Fitting a minibinder to a DUF1203 domain

How does a helical binder hold a surface made largely of loops, where greasy side chains lie among charges and exposed backbone? That is the problem posed by this site on a DUF1203 domain-containing protein from Pseudomonadota.

The target sequence is MTYRINGLAPDPFLKFYGLSDAALAESGVIRYEVETCPGFPDRIGMKDIAPGENALLLNYEHLPVSSPYRSCHAIFVQEGADRAYDRVGVVPEVMTRRAIALRGVDERGFIVDADIAQGNEIEPLIHRLFENSAVDYIHAHHAHNAKHGCFSGLIERV

The 86-residue binder starts as GEDEELLEFARRLFRFLEEAIERGLSPEDIRREFAGDSMTEEEFHRRLAAAHDFLENNEEVKKQFSKRELLLFNVFYRMFNRLAEQ

Backbone model:
Amino acid sequence: MTYRINGLAPDPFLKFYGLSDAALAESGVIRYEVETCPGFPDRIGMKDIAPGENALLLNYEHLPVSSPYRSCHAIFVQEGADRAYDRVGVVPEVMTRRAIALRGVDERGFIVDADIAQGNEIEPLIHRLFENSAVDYIHAHHAHNAKHGCFSGLIERV
Amino acid sequence: GEDEELLEFARRLFRFLEEAIERGLSPEDIRREFAGDSMTEEEFHRRLAAAHDFLENNEEVKKQFSKRELLLFNVFYRMFNRLAEQ
Repeated sequence: MTYRINGLAPDPFLKFYGLSDAALAESGVIRYEVETCPGFPDRIGMKDIAPGENALLLNYEHLPVSSPYRSCHAIFVQEGADRAYDRVGVVPEVMTRRAIALRGVDERGFIVDADIAQGNEIEPLIHRLFENSAVDYIHAHHAHNAKHGCFSGLIERV
Repeated sequence: GEDEELLEFARRLFRFLEEAIERGLSPEDIRREFAGDSMTEEEFHRRLAAAHDFLENNEEVKKQFSKRELLLFNVFYRMFNRLAEQ
């Protein structure tokens, strides 16, 4: 069994690219000019945004399920990002450098299994969660990132 | 001249991209609709590459466009190139 990890498609965010700060604010979006790295994880390309680039802070429905687990939270995306991260059998550094909660989501949209991992323990946890046949996909969430938005990405069997 | 034709192509594409974003069209749908019956996909990619090169080499011409227009043009240029490789 292998797995695929995907970042968010840029499509829903294109409308924000290049707008004035005032126009962004009308949609509840805030631009930050990045001065230090790491600190601004991009959820499209799944990398920390480089100094000199812009990060957009916006509310995103990262678990769009019909169950009580439906969730929105603030995330960062890189302004101008044009390609979602998409890799098979690789855990991106943005995930491995932080404590991450992996939540097994079933076909009803319920979280039915979960644990926290860091570093080289993340991949074994992905495999363990996918041994549970009730788990449809894995929702990844940074365990300790209260300030920068917690959603990290989705993980699927391939 | 050819420079004026490239500028008109770029301006037309900018207007189309803003409309397409409003409609929620995918990059694949955008390429198909913009090229449509008026231009082959091969001609679209040729003109797109030419317009991109023209803008990259002409800072004075870039000043005719807003930051948003230049940003969106480059984003879609990269997206369209990836589609062409499929």

Every structure here is a computed model, and every binding outcome is a prediction rather than a measurement. Each variant mutates the reference, the best binder so far.

1. Do p.Arg68Phe and p.Arg78Asn push affinity up or down? Far down, the prediction says. In the reference, binder Arg68 hydrogen-bonds to the backbone of target Lys15 and Tyr17, and binder Arg78 forms a salt bridge with target Asp82. Phenylalanine has no side-chain donor and asparagine no charge, which may explain why the variant finds no reliable placement.

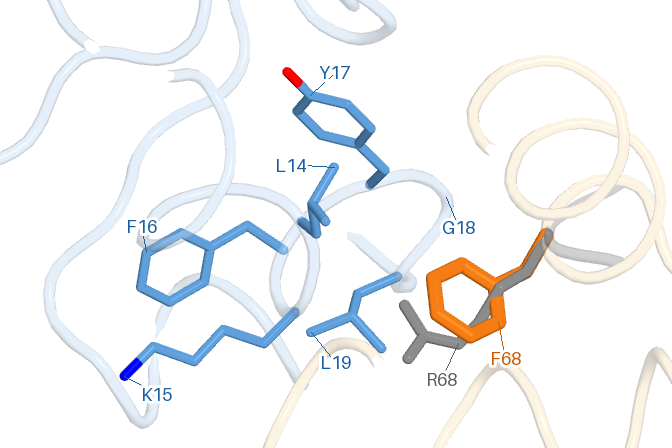
p.Arg68Phe, overlaid on the reference pose near target Leu14 through Leu19, with the old side chain gray, the new one orange and target residues blue. These views use one predicted model apiece and draw its polar contacts as dashes; a bond that most other predictions lack is treated as absent in the text.

2. Does p.Gly1Asn undermine what the reference already does well? No, it improves predicted binding. Neither residue makes steady contact with the target from the binder's N-terminal loop, so the contacts leave the gain unexplained. This variant becomes the reference.

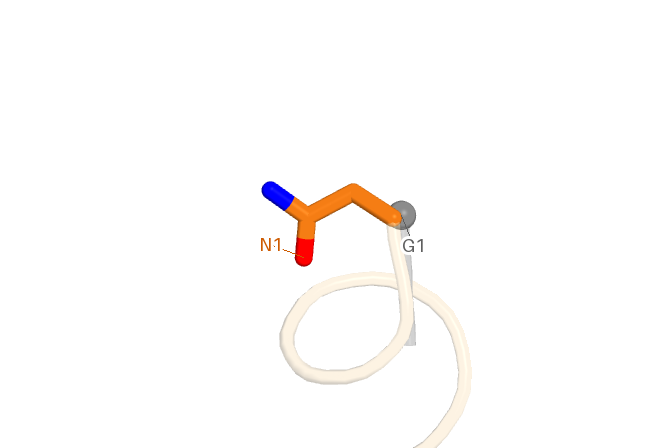
p.Gly1Asn, with no target residue close enough to draw.

3. Would p.Pro27Lys tighten or loosen the grip? Loosen it greatly, in the model. Binder Pro27, in helix 2, has no steady target contact, and lysine only grazes target Asp11. Elsewhere, binder Phe76 leaves target Leu14, and binder Arg82 loses its hydrogen bond to the target Asp82 backbone. The proline may help shape the binder from a distance.

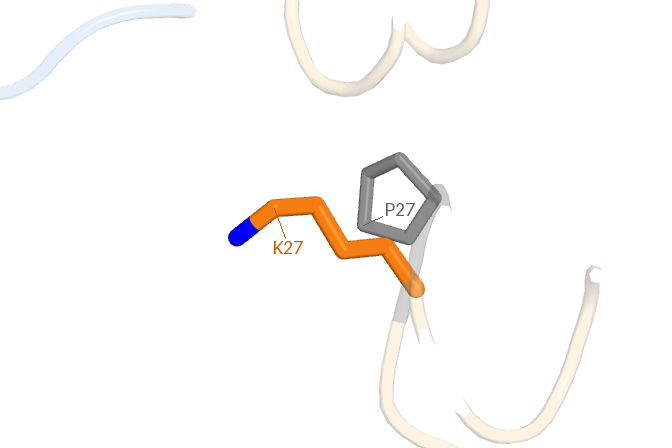
p.Pro27Lys, with no target residue near enough to show.

4. Is a variant with p.Leu72Phe and p.Met79Lys expected to keep, gain or lose binding? To lose a great deal. On helix 5, binder Leu72 rests against target Tyr17, and binder Met79 against target Pro10 and Asp82. The variant has no dependable docked structure. A bulky ring might crowd the tyrosine, or a charge might suit the proline poorly.

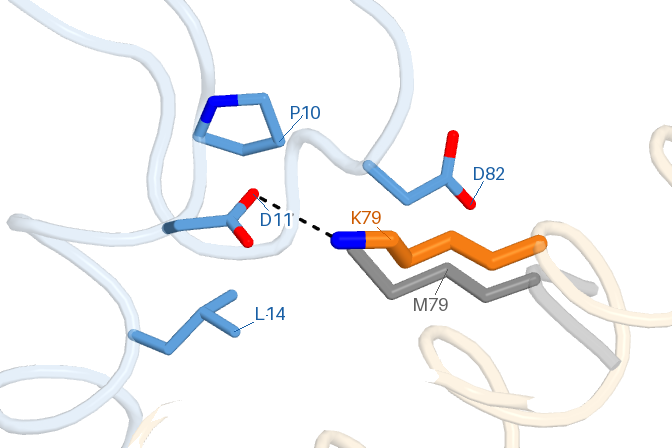
p.Met79Lys beside target Pro10, Asp11, Leu14 and Asp82.

5. Say we engineer in p.Leu71Asp and p.Arg78Leu: gain, loss or no real change? A large predicted loss. Binder Leu71 lies against target Tyr17 and Glu79, where aspartate would bring like charges together. Leucine at binder position 78 cannot form the salt bridge to target Asp82. Both are plausible causes, though the variant's placement is too uncertain to check.

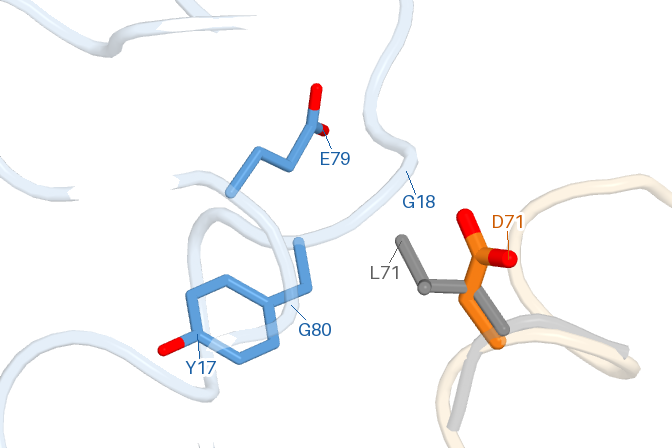
p.Leu71Asp, overlaid on the reference pose near target Tyr17, Gly18, Glu79 and Gly80.

6. Which way do p.Ile21Thr and p.Val75Ile move affinity? Sharply down, by prediction. Binder Ile21 reaches from helix 1 to target Leu14 and Lys15, while binder Val75 sits against target Tyr17, Gly80 and Asp82. Threonine offers less nonpolar surface and isoleucine needs more room, but with no trustworthy model of the complex, neither can be singled out.

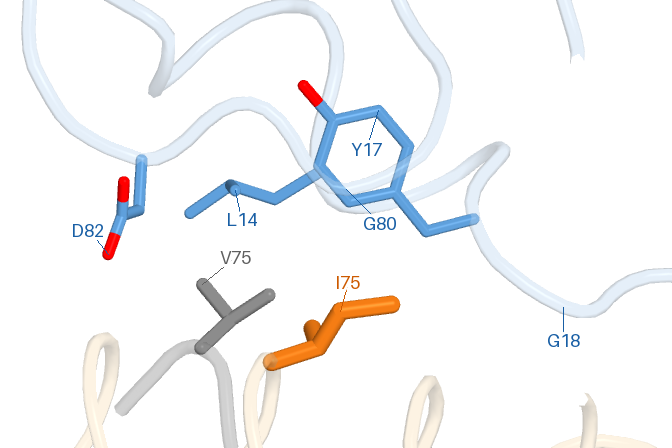
p.Val75Ile among target Leu14, Tyr17, Gly18, Gly80 and Asp82.

7. Do p.Ile21Glu and p.Arg82Thr weaken the reference's hold? Yes, severely, as modeled. Glutamate would set a charge against greasy target Leu14. Threonine removes binder Arg82, which meets target Asp82 through both a salt bridge and a backbone hydrogen bond. Either change could explain why no convincing binding arrangement emerges.

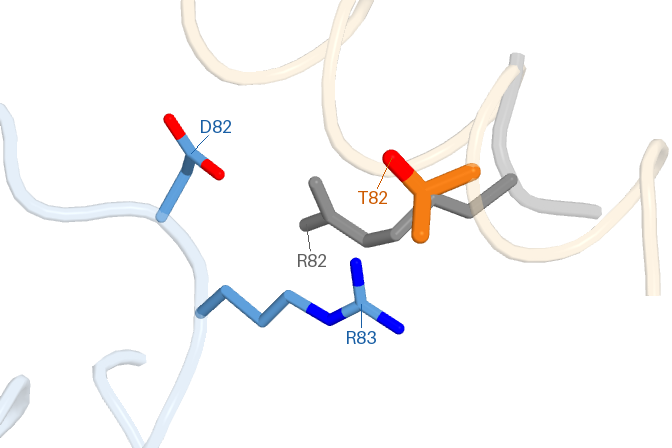
p.Arg82Thr, overlaid on the reference pose beside target Asp82 and Arg83.

8. Would p.Leu25Ala with p.Ala84Met make the grip tighter or looser? Much looser, the calculation suggests, with no clear docking position. Neither binder Leu25, in a loop, nor binder Ala84, in helix 5, steadily touches the target. The contacts offer no explanation, though the binder's own packing may be disturbed.

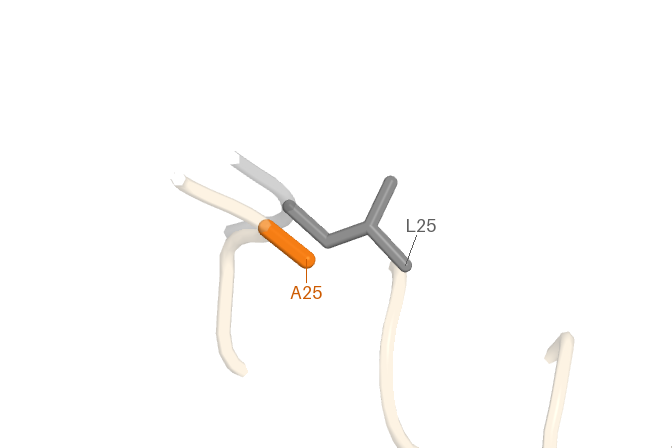
p.Leu25Ala, overlaid on the reference pose, with no target residue in drawing range.

9. Should we expect p.Val75Ser and p.Phe76Ile to keep, gain or lose binding? Expect a heavy loss. Binder Ser75 still touches target Tyr17 and hydrogen-bonds to the target Gly80 backbone, but gives up valine's contact with target Asp82. Binder Ile76 merely brushes target Leu14, which phenylalanine lay against. The new hydrogen bond apparently cannot repay the lost packing.

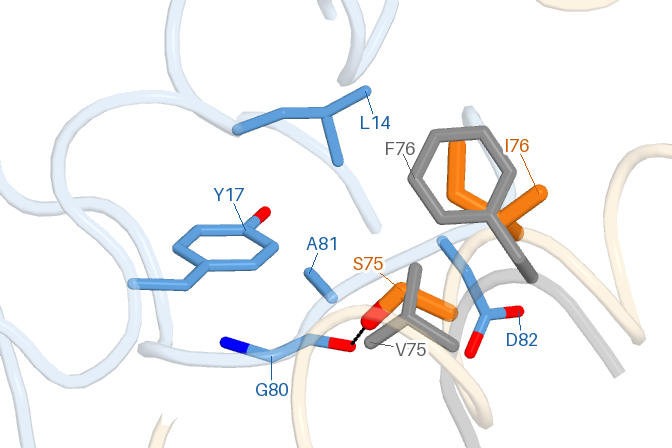
p.Val75Ser and p.Phe76Ile with target Leu14, Tyr17, Gly80, Ala81 and Asp82.

10. Say we introduce p.Leu72Pro and p.Arg82Glu: what happens to binding? The predicted loss is large. Binder Pro72 still meets target Tyr17, though proline tends to bend helices. Binder Glu82 keeps none of arginine's contacts, plausibly because target Asp82 repels it. The neighbors shift too: binder Val75 trades target Gly80 for Pro10 and Leu14, binder Leu71 picks up Gly80, and binder Met79 loses both its partners.

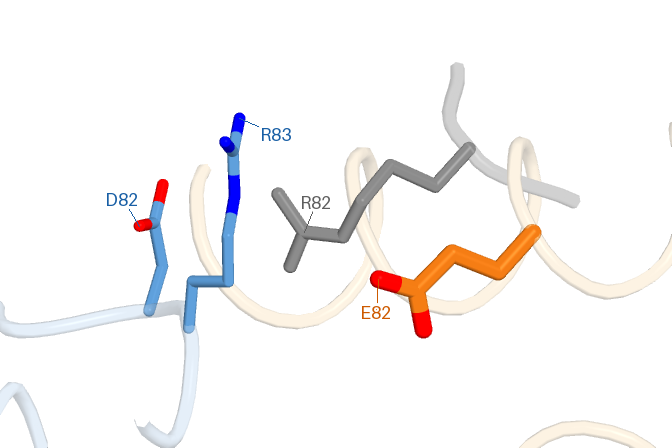
p.Arg82Glu near target Asp82 and Arg83.

11. Do p.Arg68Ser and p.Phe76Trp raise or lower affinity? They lower it steeply in the prediction, and the binder's placement becomes uncertain. Serine is probably too short to bridge the backbone of target Lys15 and Tyr17 as binder Arg68 does. Tryptophan may also be too large for the place binder Phe76 occupies against target Leu14.

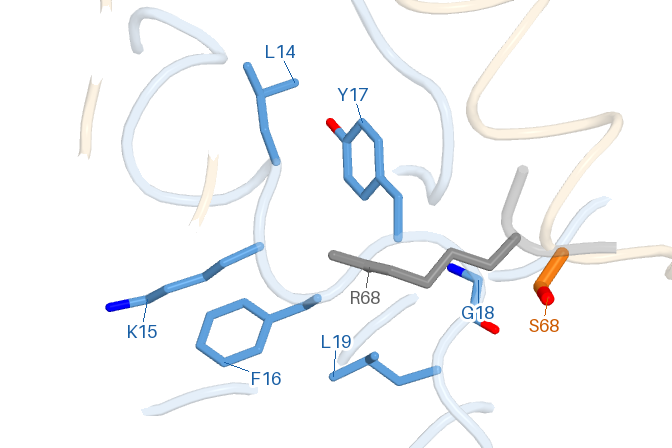
p.Arg68Ser, overlaid on the reference pose near target Leu14 through Leu19.

12. Do p.Leu72Met and p.Val75Ala undercut the reference? Yes, predicted binding is weaker. Where leucine sat against target Tyr17, binder Met72 only skims it and Leu14. Binder Ala75 keeps target Tyr17 but no longer reaches Gly80 or Asp82, and binder Phe76 loses target Leu14. Both replacements are nonpolar, so shape seems to matter as well as greasiness.

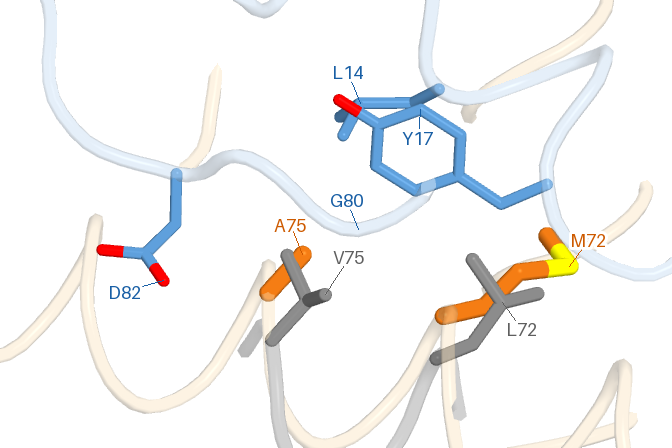
p.Val75Ala and p.Leu72Met with target Leu14, Tyr17, Gly80 and Asp82.

13. Would p.Leu71Asn and p.Phe76Tyr tighten or loosen the hold? Loosen it considerably, according to the model. Binder Asn71 keeps target Tyr17 but drops Glu79, while binder Tyr76 still meets target Leu14. Binder Ile21 also loses target Leu14, and binder Met79 loses target Pro10. Added polarity at either position may unsettle the packing.

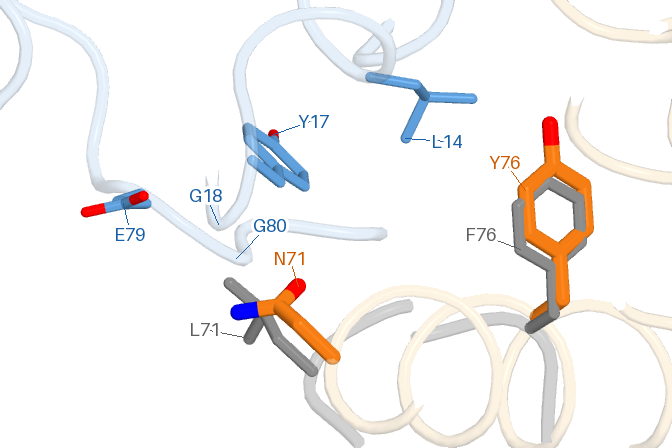
p.Leu71Asn and p.Phe76Tyr with target Leu14, Tyr17, Gly18, Glu79 and Gly80.

14. Is a variant with p.Glu5Arg and p.Leu71Tyr expected to keep, gain or lose binding? To gain. Binder position 5, in helix 1, makes no steady contact before or after. Binder Tyr71 retains leucine's partners, target Tyr17 and Glu79, and adds Gly18 and Gly80. Binder Arg68 now leans on target Lys15, and binder Arg78 hydrogen-bonds to the target Gly80 backbone. A flat ring plausibly suits the backbone that glycines leave open, although neither mutation is tested alone. Both enter the reference.

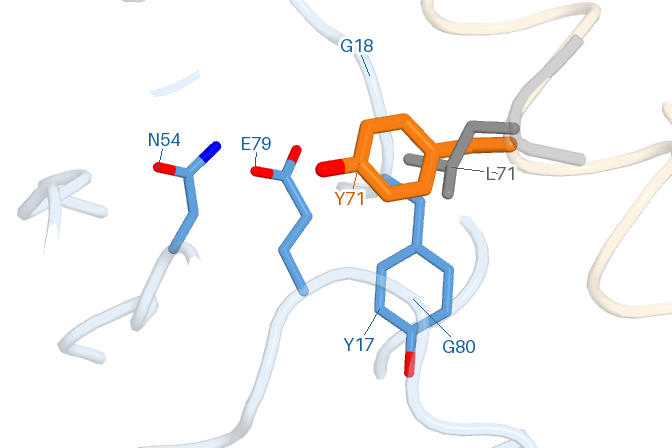
p.Leu71Tyr among target Tyr17, Gly18, Asn54, Glu79 and Gly80.

15. Say we make p.Ile21Thr by itself: gain, loss or no real change? A large computed loss. Binder Thr21 still touches target Leu14 and Lys15, but binder Arg68 loses its packing against Lys15 and a hydrogen bond to the Leu14 backbone. Isoleucine's larger nonpolar surface may seat this part of the target so that the arginine can engage it.

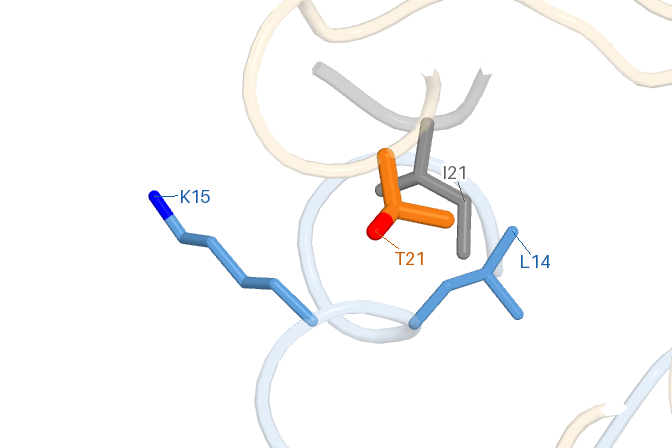
p.Ile21Thr beside target Leu14 and Lys15.

The best design is variant 14, carrying p.Gly1Asn, p.Glu5Arg and p.Leu71Tyr. It is predicted to bind far better than the starting design, with a confidently modeled interface.

Its sequence is NEDERLLEFARRLFRFLEEAIERGLSPEDIRREFAGDSMTEEEFHRRLAAAHDFLENNEEVKKQFSKRELYLFNVFYRMFNRLAEQ

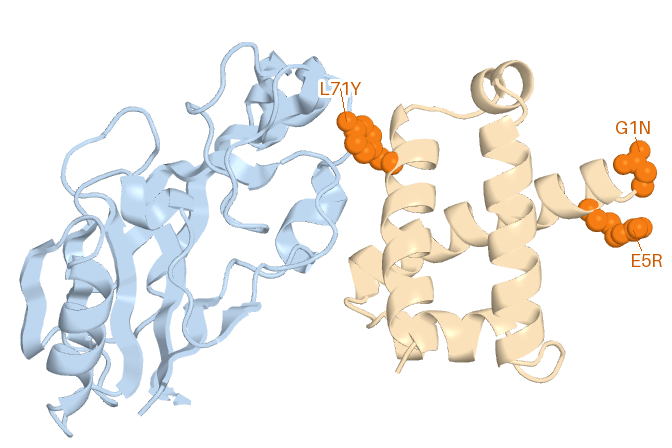
The final complex, with the target pale blue, the binder pale orange and side chains that differ from the start as orange spheres.

What does this target want? The predictions favor a close-fitting, largely nonpolar face on binder helix 5, supported by Ile21 from helix 1. Binder Ile21 and Phe76 cover target Leu14, compact Val75 fits against target Tyr17 and Gly80, and Met79 meets target Pro10. At binder position 71, they favor a broad aromatic ring spanning both target loops.

Around this face, they favor long, positive hydrogen-bond donors: binder Arg68 for the backbone of target Leu14, Lys15 and Tyr17, and binder Arg78 and Arg82 for target Asp82 and the backbone there.

The predictions disfavor replacing those arginines, putting small polar or acidic residues at binder positions 21 and 71, and resizing Val75 or Phe76. Most of that evidence comes from paired mutations, so individual blame is uncertain. They also caution against changing binder Pro27, Leu72 or the Leu25 and Ala84 pair, even though these make no steady target contact in the final model.